# Nanobody substitutions against a DsrE family protein

The target is a DsrE family protein from Archaeoglobaceae.

Target sequence: MPKLLVIISSGKEAKEKAKTGVLFAANSIKFGWAEKVEVVFFGASEEMLAEDEEFRQMVVDSFKDYKPLACRFIAESKGISDKLDFVRVEYVGKIINELIDEGFVPLVF

Starting nanobody, numbered sequentially along the chain: QLQLVESGGGLVQAGGSMRLSCAASRNISIFDMGWHRQAPGKQRELVAKIEYKSTNYADSVKGRFTISRDNTKNTVYLQMNSLKVEDTAVYYCAAKRAAYNWDYWGQGTQVTVSS

Folding the sequences together gives this model.
């Protein structure tokens, strides 16, 4: 079974693509389709997490027992870190590369 | 692969203090970290965990033990104060992702509390 790195970067201009990534990751965890799943919000999706209540609630509901990562640099530069308490806000660049080195397959939504 | 190595165990008098360290082979910021213990003939039990920005403790150690971490050193600590004979156990450092079981374990360090 694969190790998946699900990177969700689409924002409000492609909200359905971002939602598809959330559902894919959540179902992969729930039904055991993958050995491991890591989820990273990286880009315009972070503003959507902060500003779109529907998307925020979907993410909270999808990952109750799992806290996805979000990029700290983007969150700080946009002034939204305080609105992202339901995810782990980290400097994800090195983390992404470490996960790929461990054999995680990246998928971008 | 995350490797965990405990240190700091040994013999201590009841009422004393001891600090355990857990060195990780890589960045631990994405992991939930925990200390478990196993006394002879007993099941391994969670003692303390640190999950992102929150900490949790077993009732038997609340107010006496403190878990902390230093992500710049990839190290997790367990400060144990007011030690009791019943705290005698092998102490294990462990790690997991939030949605998964404790998958990464150290070799353990013995803590013996004498009266």
């Amino acid at each position: 079974m694969p190790k998946l790195l699900v990177i969700i970067s689409s924002g409000k201009e492609a909200k359905e693509k971002a939602k598809t990534g959330v559902l894919f990751a959540a179902n992969s965890i729930k039904f055991g389709w993958a050995e491991k799943v890591e989820v990273v919000f990286f880009g315009a999706s972070e503003e959507m997490l902060a500003e779109d209540e529907e998307f925020r609630q979907m993410v909270v509901d999808s990952f109750k027992d799992y806290k996805p990562l979000a990029c700290r640099f983007i969150a700080e530069s946009k002034g939204i870190s305080d609105k992202l308490d339901f995810v782990r806000v980290e400097y994800v660049g090195k983390i992404i590369n470490e996960l790929i080195d461990e054999g995680f397959v990246p998928l971008v939504f | 692969q995350l490797q965990l190595v405990e240190s700091g165990g040994g013999l201590v008098q009841a009422g004393g203090s001891m600090r355990l360290s857990c060195a990780a082979s890589r960045n631990i910021s994405i992991f939930d970290m925990g200390w478990h213990r196993q006394a002879p003939g007993k099941q391994r039990e969670l003692v303390a965990k640190i999950e992102y920005k929150s900490t949790n403790y077993a009732d038997s150690v609340k107010g006496r033990f403190t878990i902390s971490r230093d992500n710049t050193k990839n190290t997790v600590y367990l400060q144990m104060n007011s030690l009791k004979v019943e705290d005698t156990a092998v102490y294990y450092c462990a790690a997991k992702r939030a949605a998964y079981n404790w998958d990464y374990w150290g070799q353990g360090t013995q803590v013996t509390v004498s009266s």

Every structure and effect described here is predicted, and none is measured.

## CDR3 and the neighboring loops

The first mutant has tyrosine in place of Phe31 in CDR1, serine in place of Asn56 in CDR2, and, in CDR3, tyrosine in place of Arg97 and serine in place of Ala98. It is predicted to bind more tightly than the starting nanobody.

Arg97 forms a salt bridge with target Glu38, whereas Tyr97 lies against target Lys36, Glu38 and Phe104 and hydrogen-bonds to Glu102. Phe31 only grazes target Arg88, while Tyr31 also bonds to Glu102. Position 98 stays against target Tyr66, and position 56 makes no lasting contact either way. The broader packing and new hydrogen bonds plausibly outweigh the lost salt bridges, including one from binder Asp32 to target Arg88. No substitution can be credited alone, and all four pass into the incumbent, the best design so far.

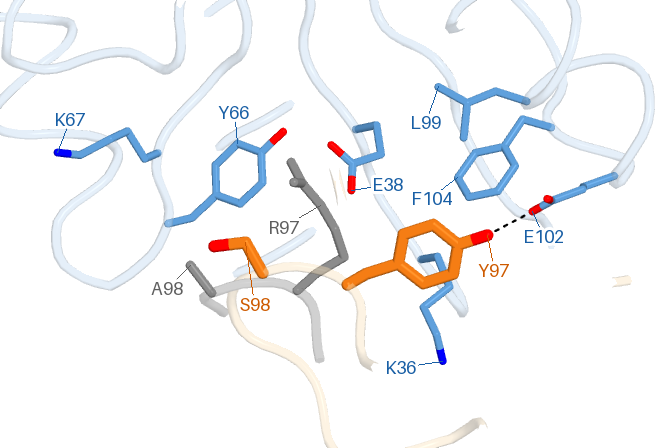
Tyrosine in place of Arg97 and serine in place of Ala98, with old side chains gray, new ones orange, and target residues including Lys36, Glu38, Tyr66 and Glu102 blue. In every panel, a dashed line is a polar contact in that particular model; the text follows the consensus of the predictions, so the two can differ.

With lysine in place of Ser98 and tyrosine in place of Asp103, both in CDR3, predicted affinity decreases sharply. In the incumbent, Ser98 rests on target Tyr66 and Asp103 pairs with target Lys36. The mutant cannot be placed reliably, but removing an acid and adding a base may suit a loop beside that lysine poorly.

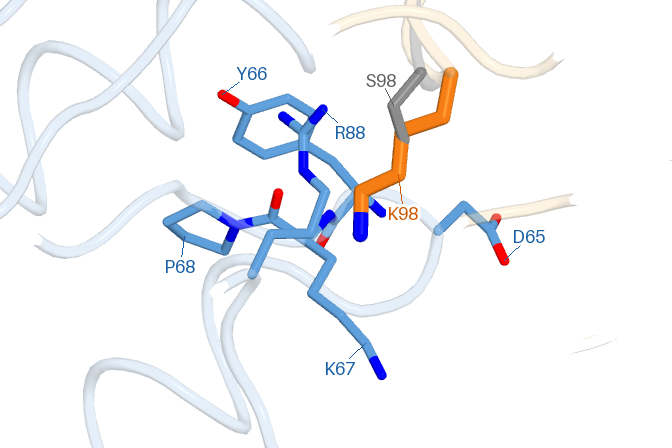
Lysine in place of Ser98, overlaid on the incumbent's pose near target Asp65, Tyr66 and Lys67.

Tryptophan in place of Tyr52 in CDR2, together with histidine in place of Asp103, is disfavored by the calculation. Tyr52 lies against target Arg88 and hydrogen-bonds to the backbone of Val89. Tryptophan lacks its hydroxyl, and histidine lacks the negative charge that pairs with target Lys36. Either loss could matter, though the new arrangement is uncertain.

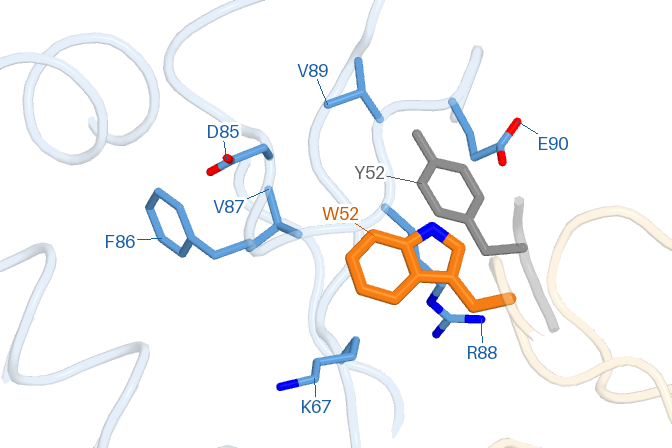
Tryptophan in place of Tyr52, beside target Val87, Arg88 and Val89.

The next mutant carries arginine in place of Tyr97 and tryptophan in place of Tyr104 in CDR3, and is predicted to bind more weakly. Its contacts are unresolved. Binder Tyr104 only brushes target Glu102, so the likelier cost is losing the Tyr97 ring from target Lys36, Glu38 and Phe104, although the bulkier tryptophan could contribute.

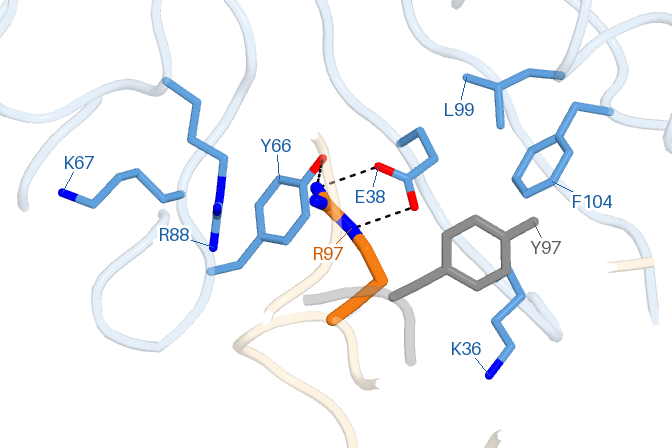
Arginine in place of Tyr97, near target Lys36, Glu38 and Phe104.

Glycine in place of Ser29 in CDR1 comes with asparagine in place of Tyr97, arginine in place of Tyr100 and glycine in place of Asp103 in CDR3. The predicted effect is strongly negative. Ser29 has little contact to lose, but the other three all meet target Lys36, and Tyr100 also hydrogen-bonds to the backbone of target Val37. No dependable pose emerges, perhaps because the cluster around that lysine is dismantled.

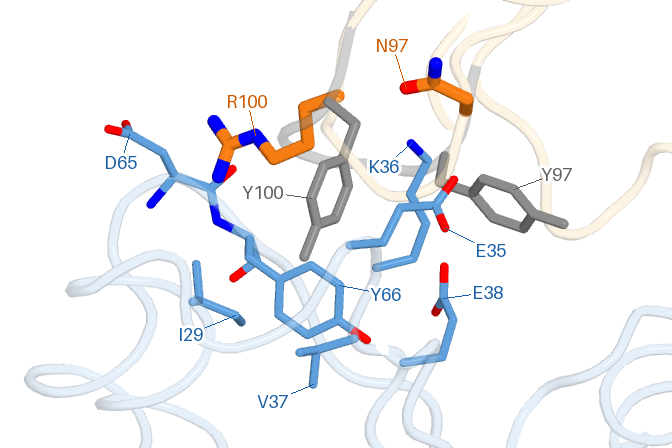
Arginine in place of Tyr100 and asparagine in place of Tyr97, overlaid on the incumbent's pose near target Lys36, Val37 and Glu38.

## CDR1, CDR2 and the target stretch from Arg88 to Glu102

Lysine in place of Arg26 in CDR1, with proline in place of Tyr52, is expected to reduce affinity. Arg26 forms salt bridges with target Asp101 and Glu102. Lysine keeps the charge but is less suited to spanning two acids, while proline cannot reproduce the tyrosine's reach to target Arg88 and Val89. Both explanations are tentative, since the mutant has no trustworthy placement.

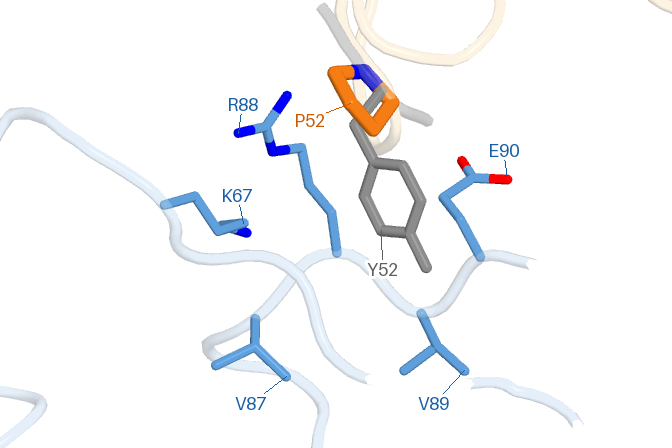
Proline in place of Tyr52, overlaid on the incumbent's pose beside target Arg88, Val89 and Glu90.

With phenylalanine in place of Asn27 and tyrosine in place of Ile30, both in CDR1, predicted affinity increases. Asn27 hardly reaches the target helix, whereas Phe27 lies across its Lys94, Ile95 and Glu98. Tyr30 keeps the isoleucine's backbone hydrogen bond to target Arg88 and its contact with Ile95 and Leu99, gives up Leu69, and gains a hydrogen bond to Glu98. Together the rings probably cover the helix's nonpolar surface better, including the carbon portions of its charged side chains. Both join the incumbent.

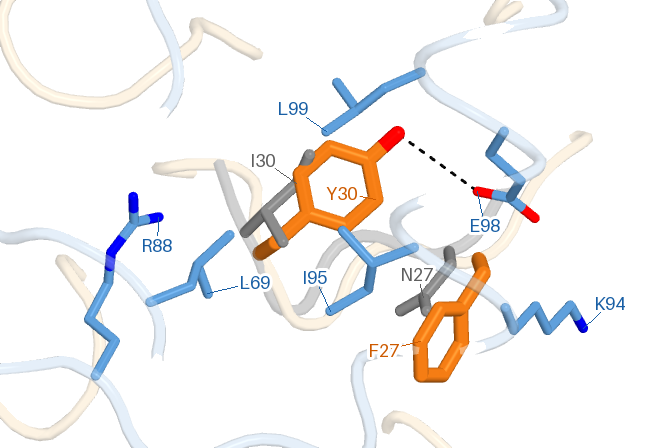
Tyrosine in place of Ile30 and phenylalanine in place of Asn27, with target Lys94, Ile95, Glu98 and Leu99.

A mutant with valine in place of Arg26 and tryptophan in place of Tyr52 is predicted to bind more weakly. Val26 touches target Glu98 but cannot form the salt bridges to Asp101 and Glu102. Trp52 stays on target Arg88 and picks up Lys67, Phe86 and Val87, while losing Glu90 and the Val89 hydrogen bond. Elsewhere, binder Gln1 meets target Glu102, and binder Phe27 leaves target Ile95. The added packing apparently does not repay the lost polar interactions.

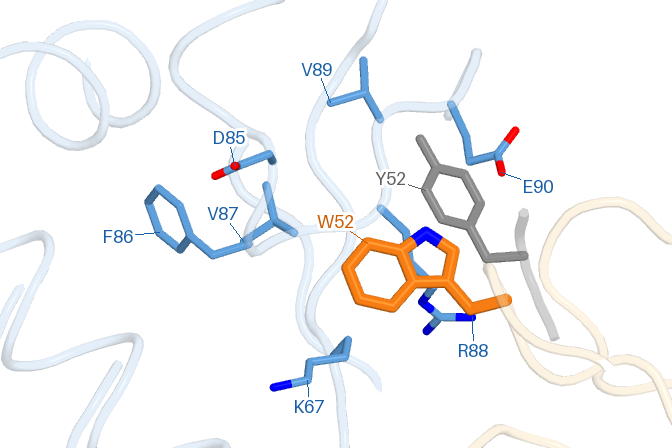
Tryptophan in place of Tyr52, among target Lys67, Phe86, Val87 and Arg88.

Lysine in place of Tyr31, paired with histidine in place of Ala99 in CDR3, is favored by the calculation. In the current incumbent, Tyr31 no longer holds a steady contact, while Lys31 forms a salt bridge with target Glu102. Binder Arg26 exchanges that same acid for target Glu98, and His99 rests on target Tyr66 as the alanine does. Another positive charge facing the acidic helix is a reasonable explanation, though the histidine may share the credit. Both are carried forward.

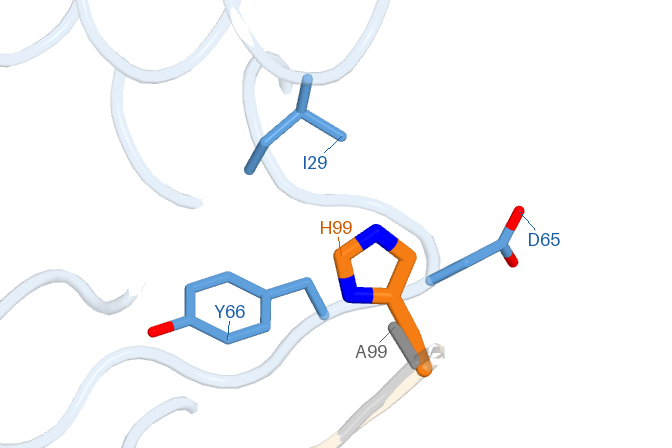
Histidine in place of Ala99, near target Ile29, Asp65 and Tyr66.

Next come tyrosine in place of Phe27, arginine in place of Tyr30, tryptophan in place of Tyr97 and glutamine in place of His99. Predicted affinity decreases steeply. The original rings cover the target helix around Ile95, the Lys36 and Phe104 patch, and Tyr66. All these areas are disturbed at once, and without a reliable structure the loss cannot be assigned to any one.

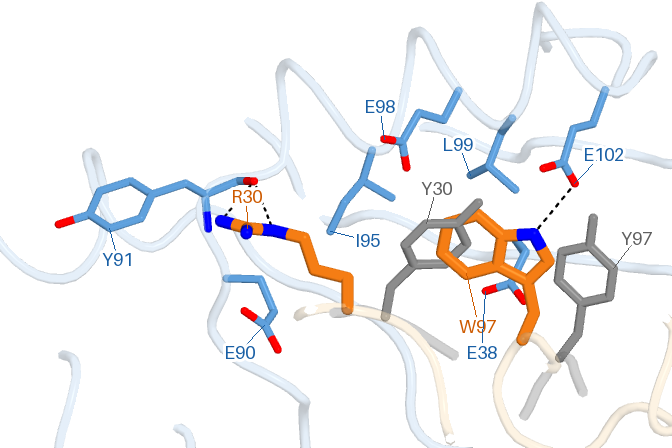
Arginine in place of Tyr30 and tryptophan in place of Tyr97, with target Glu38, Ile95, Leu99 and Glu102.

For lysine in place of Ser29 with phenylalanine in place of Tyr30, the predicted effect is strongly negative. Lys29 gains a salt bridge with target Glu90, which the serine only skims. Phe30 retains target Ile95 and the backbone bond to Arg88, and now touches Glu90. However, it loses contact with Glu98 and Leu99, along with the hydrogen bond that Tyr30 by now makes to Glu102. The ring seems to slip partly off the helix, a reminder that a new salt bridge need not mean a better design.

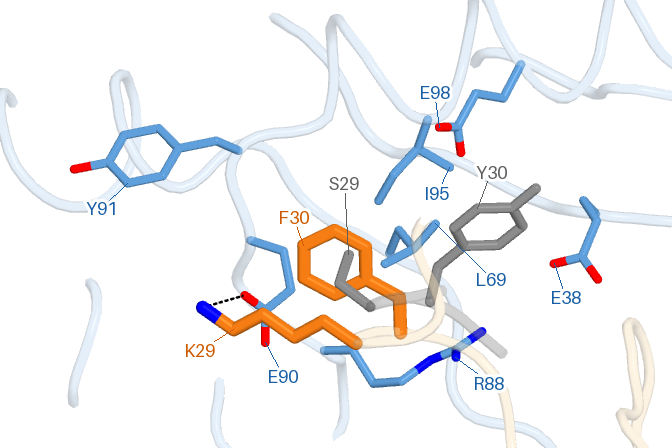
Phenylalanine in place of Tyr30 and lysine in place of Ser29, near target Arg88, Glu90, Ile95 and Glu98.

## The CDR3 tip near target Tyr66 and Lys36

Valine in place of His99 and phenylalanine in place of Tyr100 leave predicted affinity about the same. Val99 keeps target Tyr66 and adds Asp65. Phe100 loses the hydrogen bond to target Val37 but lies against Glu35, Lys36 and Val37.

CDR1 also rearranges. Tyr30 and Lys31 lose their bonds to target Glu102, Arg26 moves its salt bridge from Glu98 to Glu102 while still touching Glu98, and Phe27 gains a backbone hydrogen bond to Glu98. Gains and losses appear to cancel, suggesting that none of the lost bonds is indispensable. The incumbent stays.

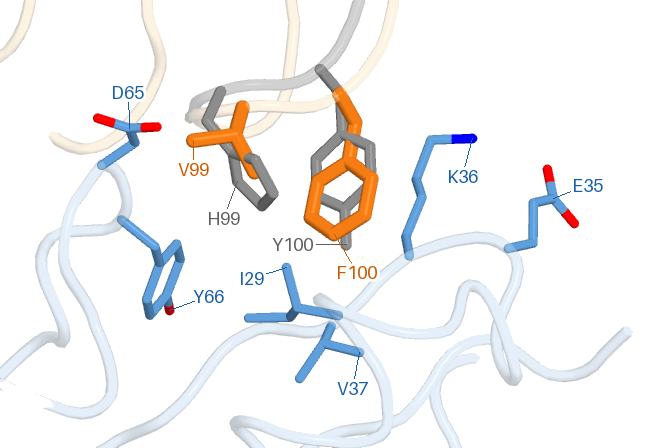
Phenylalanine in place of Tyr100 and valine in place of His99, with target Glu35, Lys36, Val37, Asp65 and Tyr66.

Valine in place of Ser29, combined with alanine in place of Ser98, is expected to enhance affinity. Val29 settles against target Ile95, which the serine scarcely reaches. Ala98, a return to the starting residue, keeps the contact with target Tyr66. Each substitution removes a hydroxyl beside a largely nonpolar partner, which may lower the cost of shedding water. Their contributions cannot be separated, and both enter the incumbent.

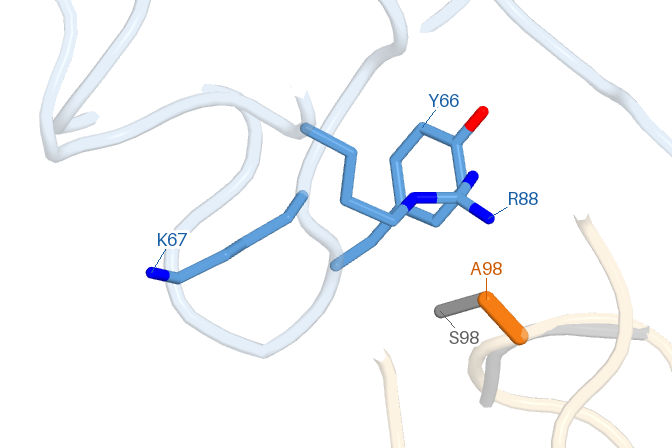
Alanine in place of Ser98, beside target Tyr66, Lys67 and Arg88.

A mutant with tryptophan in place of Val29, threonine in place of Lys31, proline in place of Ala98 and glutamine in place of Tyr100 is predicted to bind far more weakly. It gives up the charge facing target Glu102 and the ring on target Lys36. Tryptophan might also crowd target Ile95, and proline might distort the loop at Tyr66, but the modelled complex is too uncertain to tell.

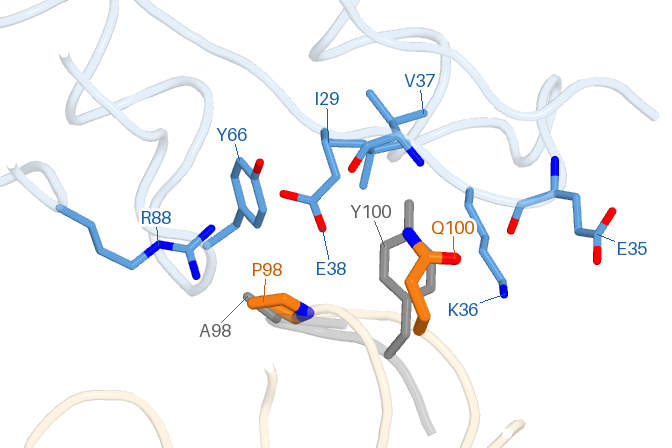
Glutamine in place of Tyr100 and proline in place of Ala98, near target Lys36, Val37 and Tyr66.

## The target's strands and acidic helix

Histidine in place of Tyr52 with methionine in place of Tyr100 is heavily disfavored by the calculation. The two tyrosines do similar jobs on target strands: Tyr52 lies on Arg88 and Glu90 and bonds to the Val89 backbone, while Tyr100 lies on Lys36 and bonds to the Val37 backbone. No clear binding geometry emerges. Histidine may be too short, and flexible methionine may be a poor stand-in for a flat ring.

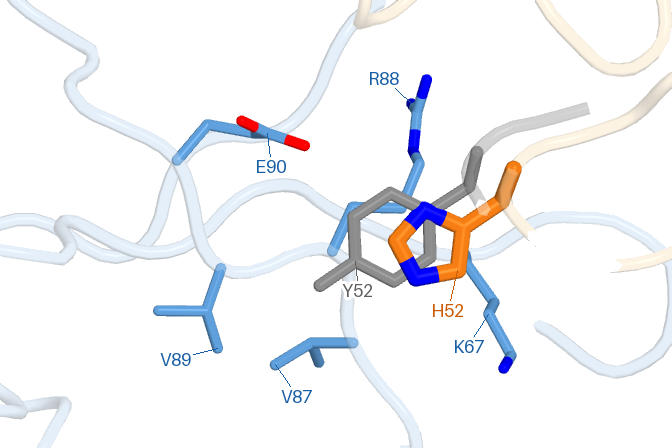
Histidine in place of Tyr52, with target Arg88, Val89 and Glu90.

With tyrosine in place of Arg26 and phenylalanine in place of Asp103, predicted affinity decreases greatly. In the incumbent, Arg26 pairs with target Glu98 and Asp101, and Asp103 with target Lys36. Where the new rings would sit is unclear, but neither is charged, so lost charge complementarity is the likely cause.

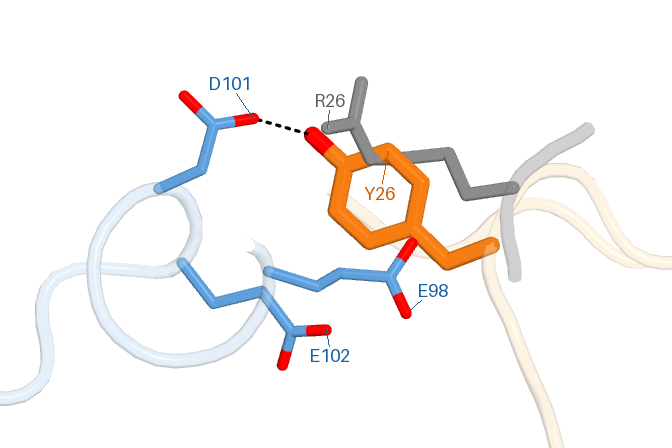
Tyrosine in place of Arg26, near target Glu98, Asp101 and Glu102.

Histidine in place of Lys31 and arginine in place of Tyr100 are together expected to reduce affinity sharply. Histidine is mostly neutral and would pair less well with target Glu102, while arginine brings a positive charge to where a ring meets target Lys36. This reasoning rests on the incumbent's contacts, as the mutant's cannot be established.

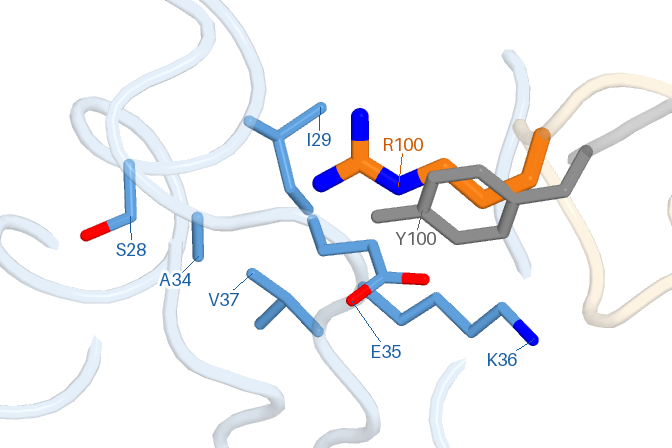
Arginine in place of Tyr100, beside target Glu35, Lys36 and Val37.

Histidine in place of Arg26, along with glycine in place of Tyr97, has a large negative predicted effect. Histidine is unlikely to sustain the salt bridges to target Glu98 and Asp101. Glycine has no side chain to cover target Lys36 and Phe104 or bond to Glu102, and it may loosen CDR3. Either could explain the result, though the mutant's position on the target is uncertain.

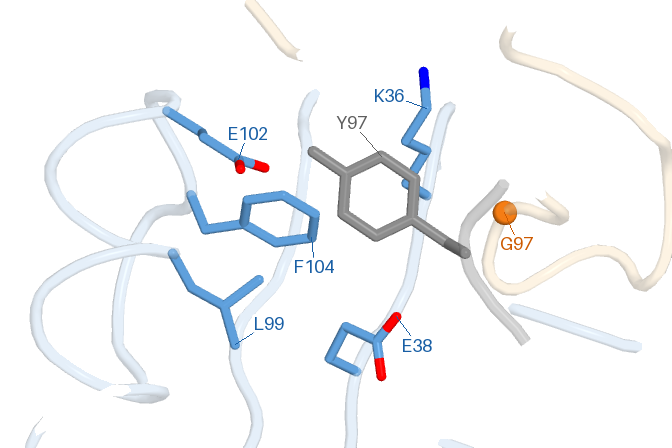
Glycine in place of Tyr97, with target Lys36, Glu38, Glu102 and Phe104.

## The whole interface

The best design overall is the incumbent that acquires Val29 and Ala98, and it is predicted to bind far more tightly than the starting nanobody. It differs from the start by Phe27, Val29, Tyr30, Lys31, Ser56, Tyr97 and His99. Its interface is modelled with confidence, although binder Lys53 sits near the like-charged target Arg72.

Final sequence: QLQLVESGGGLVQAGGSMRLSCAASRFIVYKDMGWHRQAPGKQRELVAKIEYKSTSYADSVKGRFTISRDNTKNTVYLQMNSLKVEDTAVYYCAAKYAHYNWDYWGQGTQVTVSS

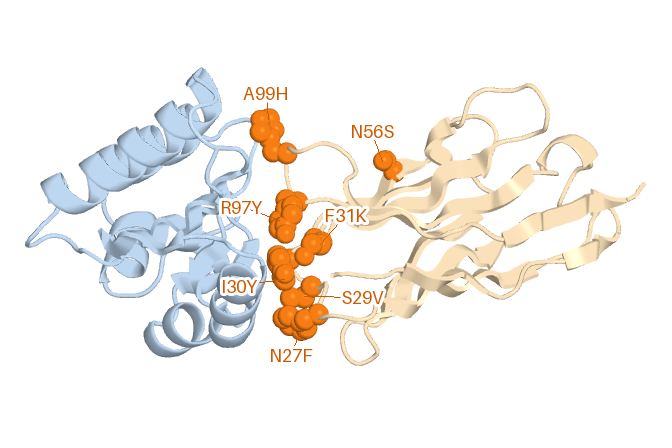
The whole final complex, with the target pale blue, the binder pale orange and side chains that differ from the start as orange spheres.

Along the target helix, the predictions favor a CDR1 that combines nonpolar cover with positive charge. Aromatic residues at binder positions 27 and 30 and a compact hydrophobic one at 29 gather around target Ile95, while binder Arg26 and Lys31 meet the acids Glu98, Asp101 and Glu102.

On the strands, they favor tyrosine at binder position 52, against target Arg88 and Val89. Target Lys36 is best served by tyrosine at binder position 97, an aromatic ring at 100 and aspartate at 103. Beside target Tyr66, a small residue appears to suit position 98, while 99 seems more tolerant. Ser56 has no evident role.

The predictions argue against removing the charges at binder positions 26 and 103, replacing the tyrosines at 30, 52 and 97, putting a nonaromatic residue at 100, or adding positive charge at 98 or 100. Because every mutant combines substitutions, these preferences are inferred from combinations and are firmest where several mutants agree.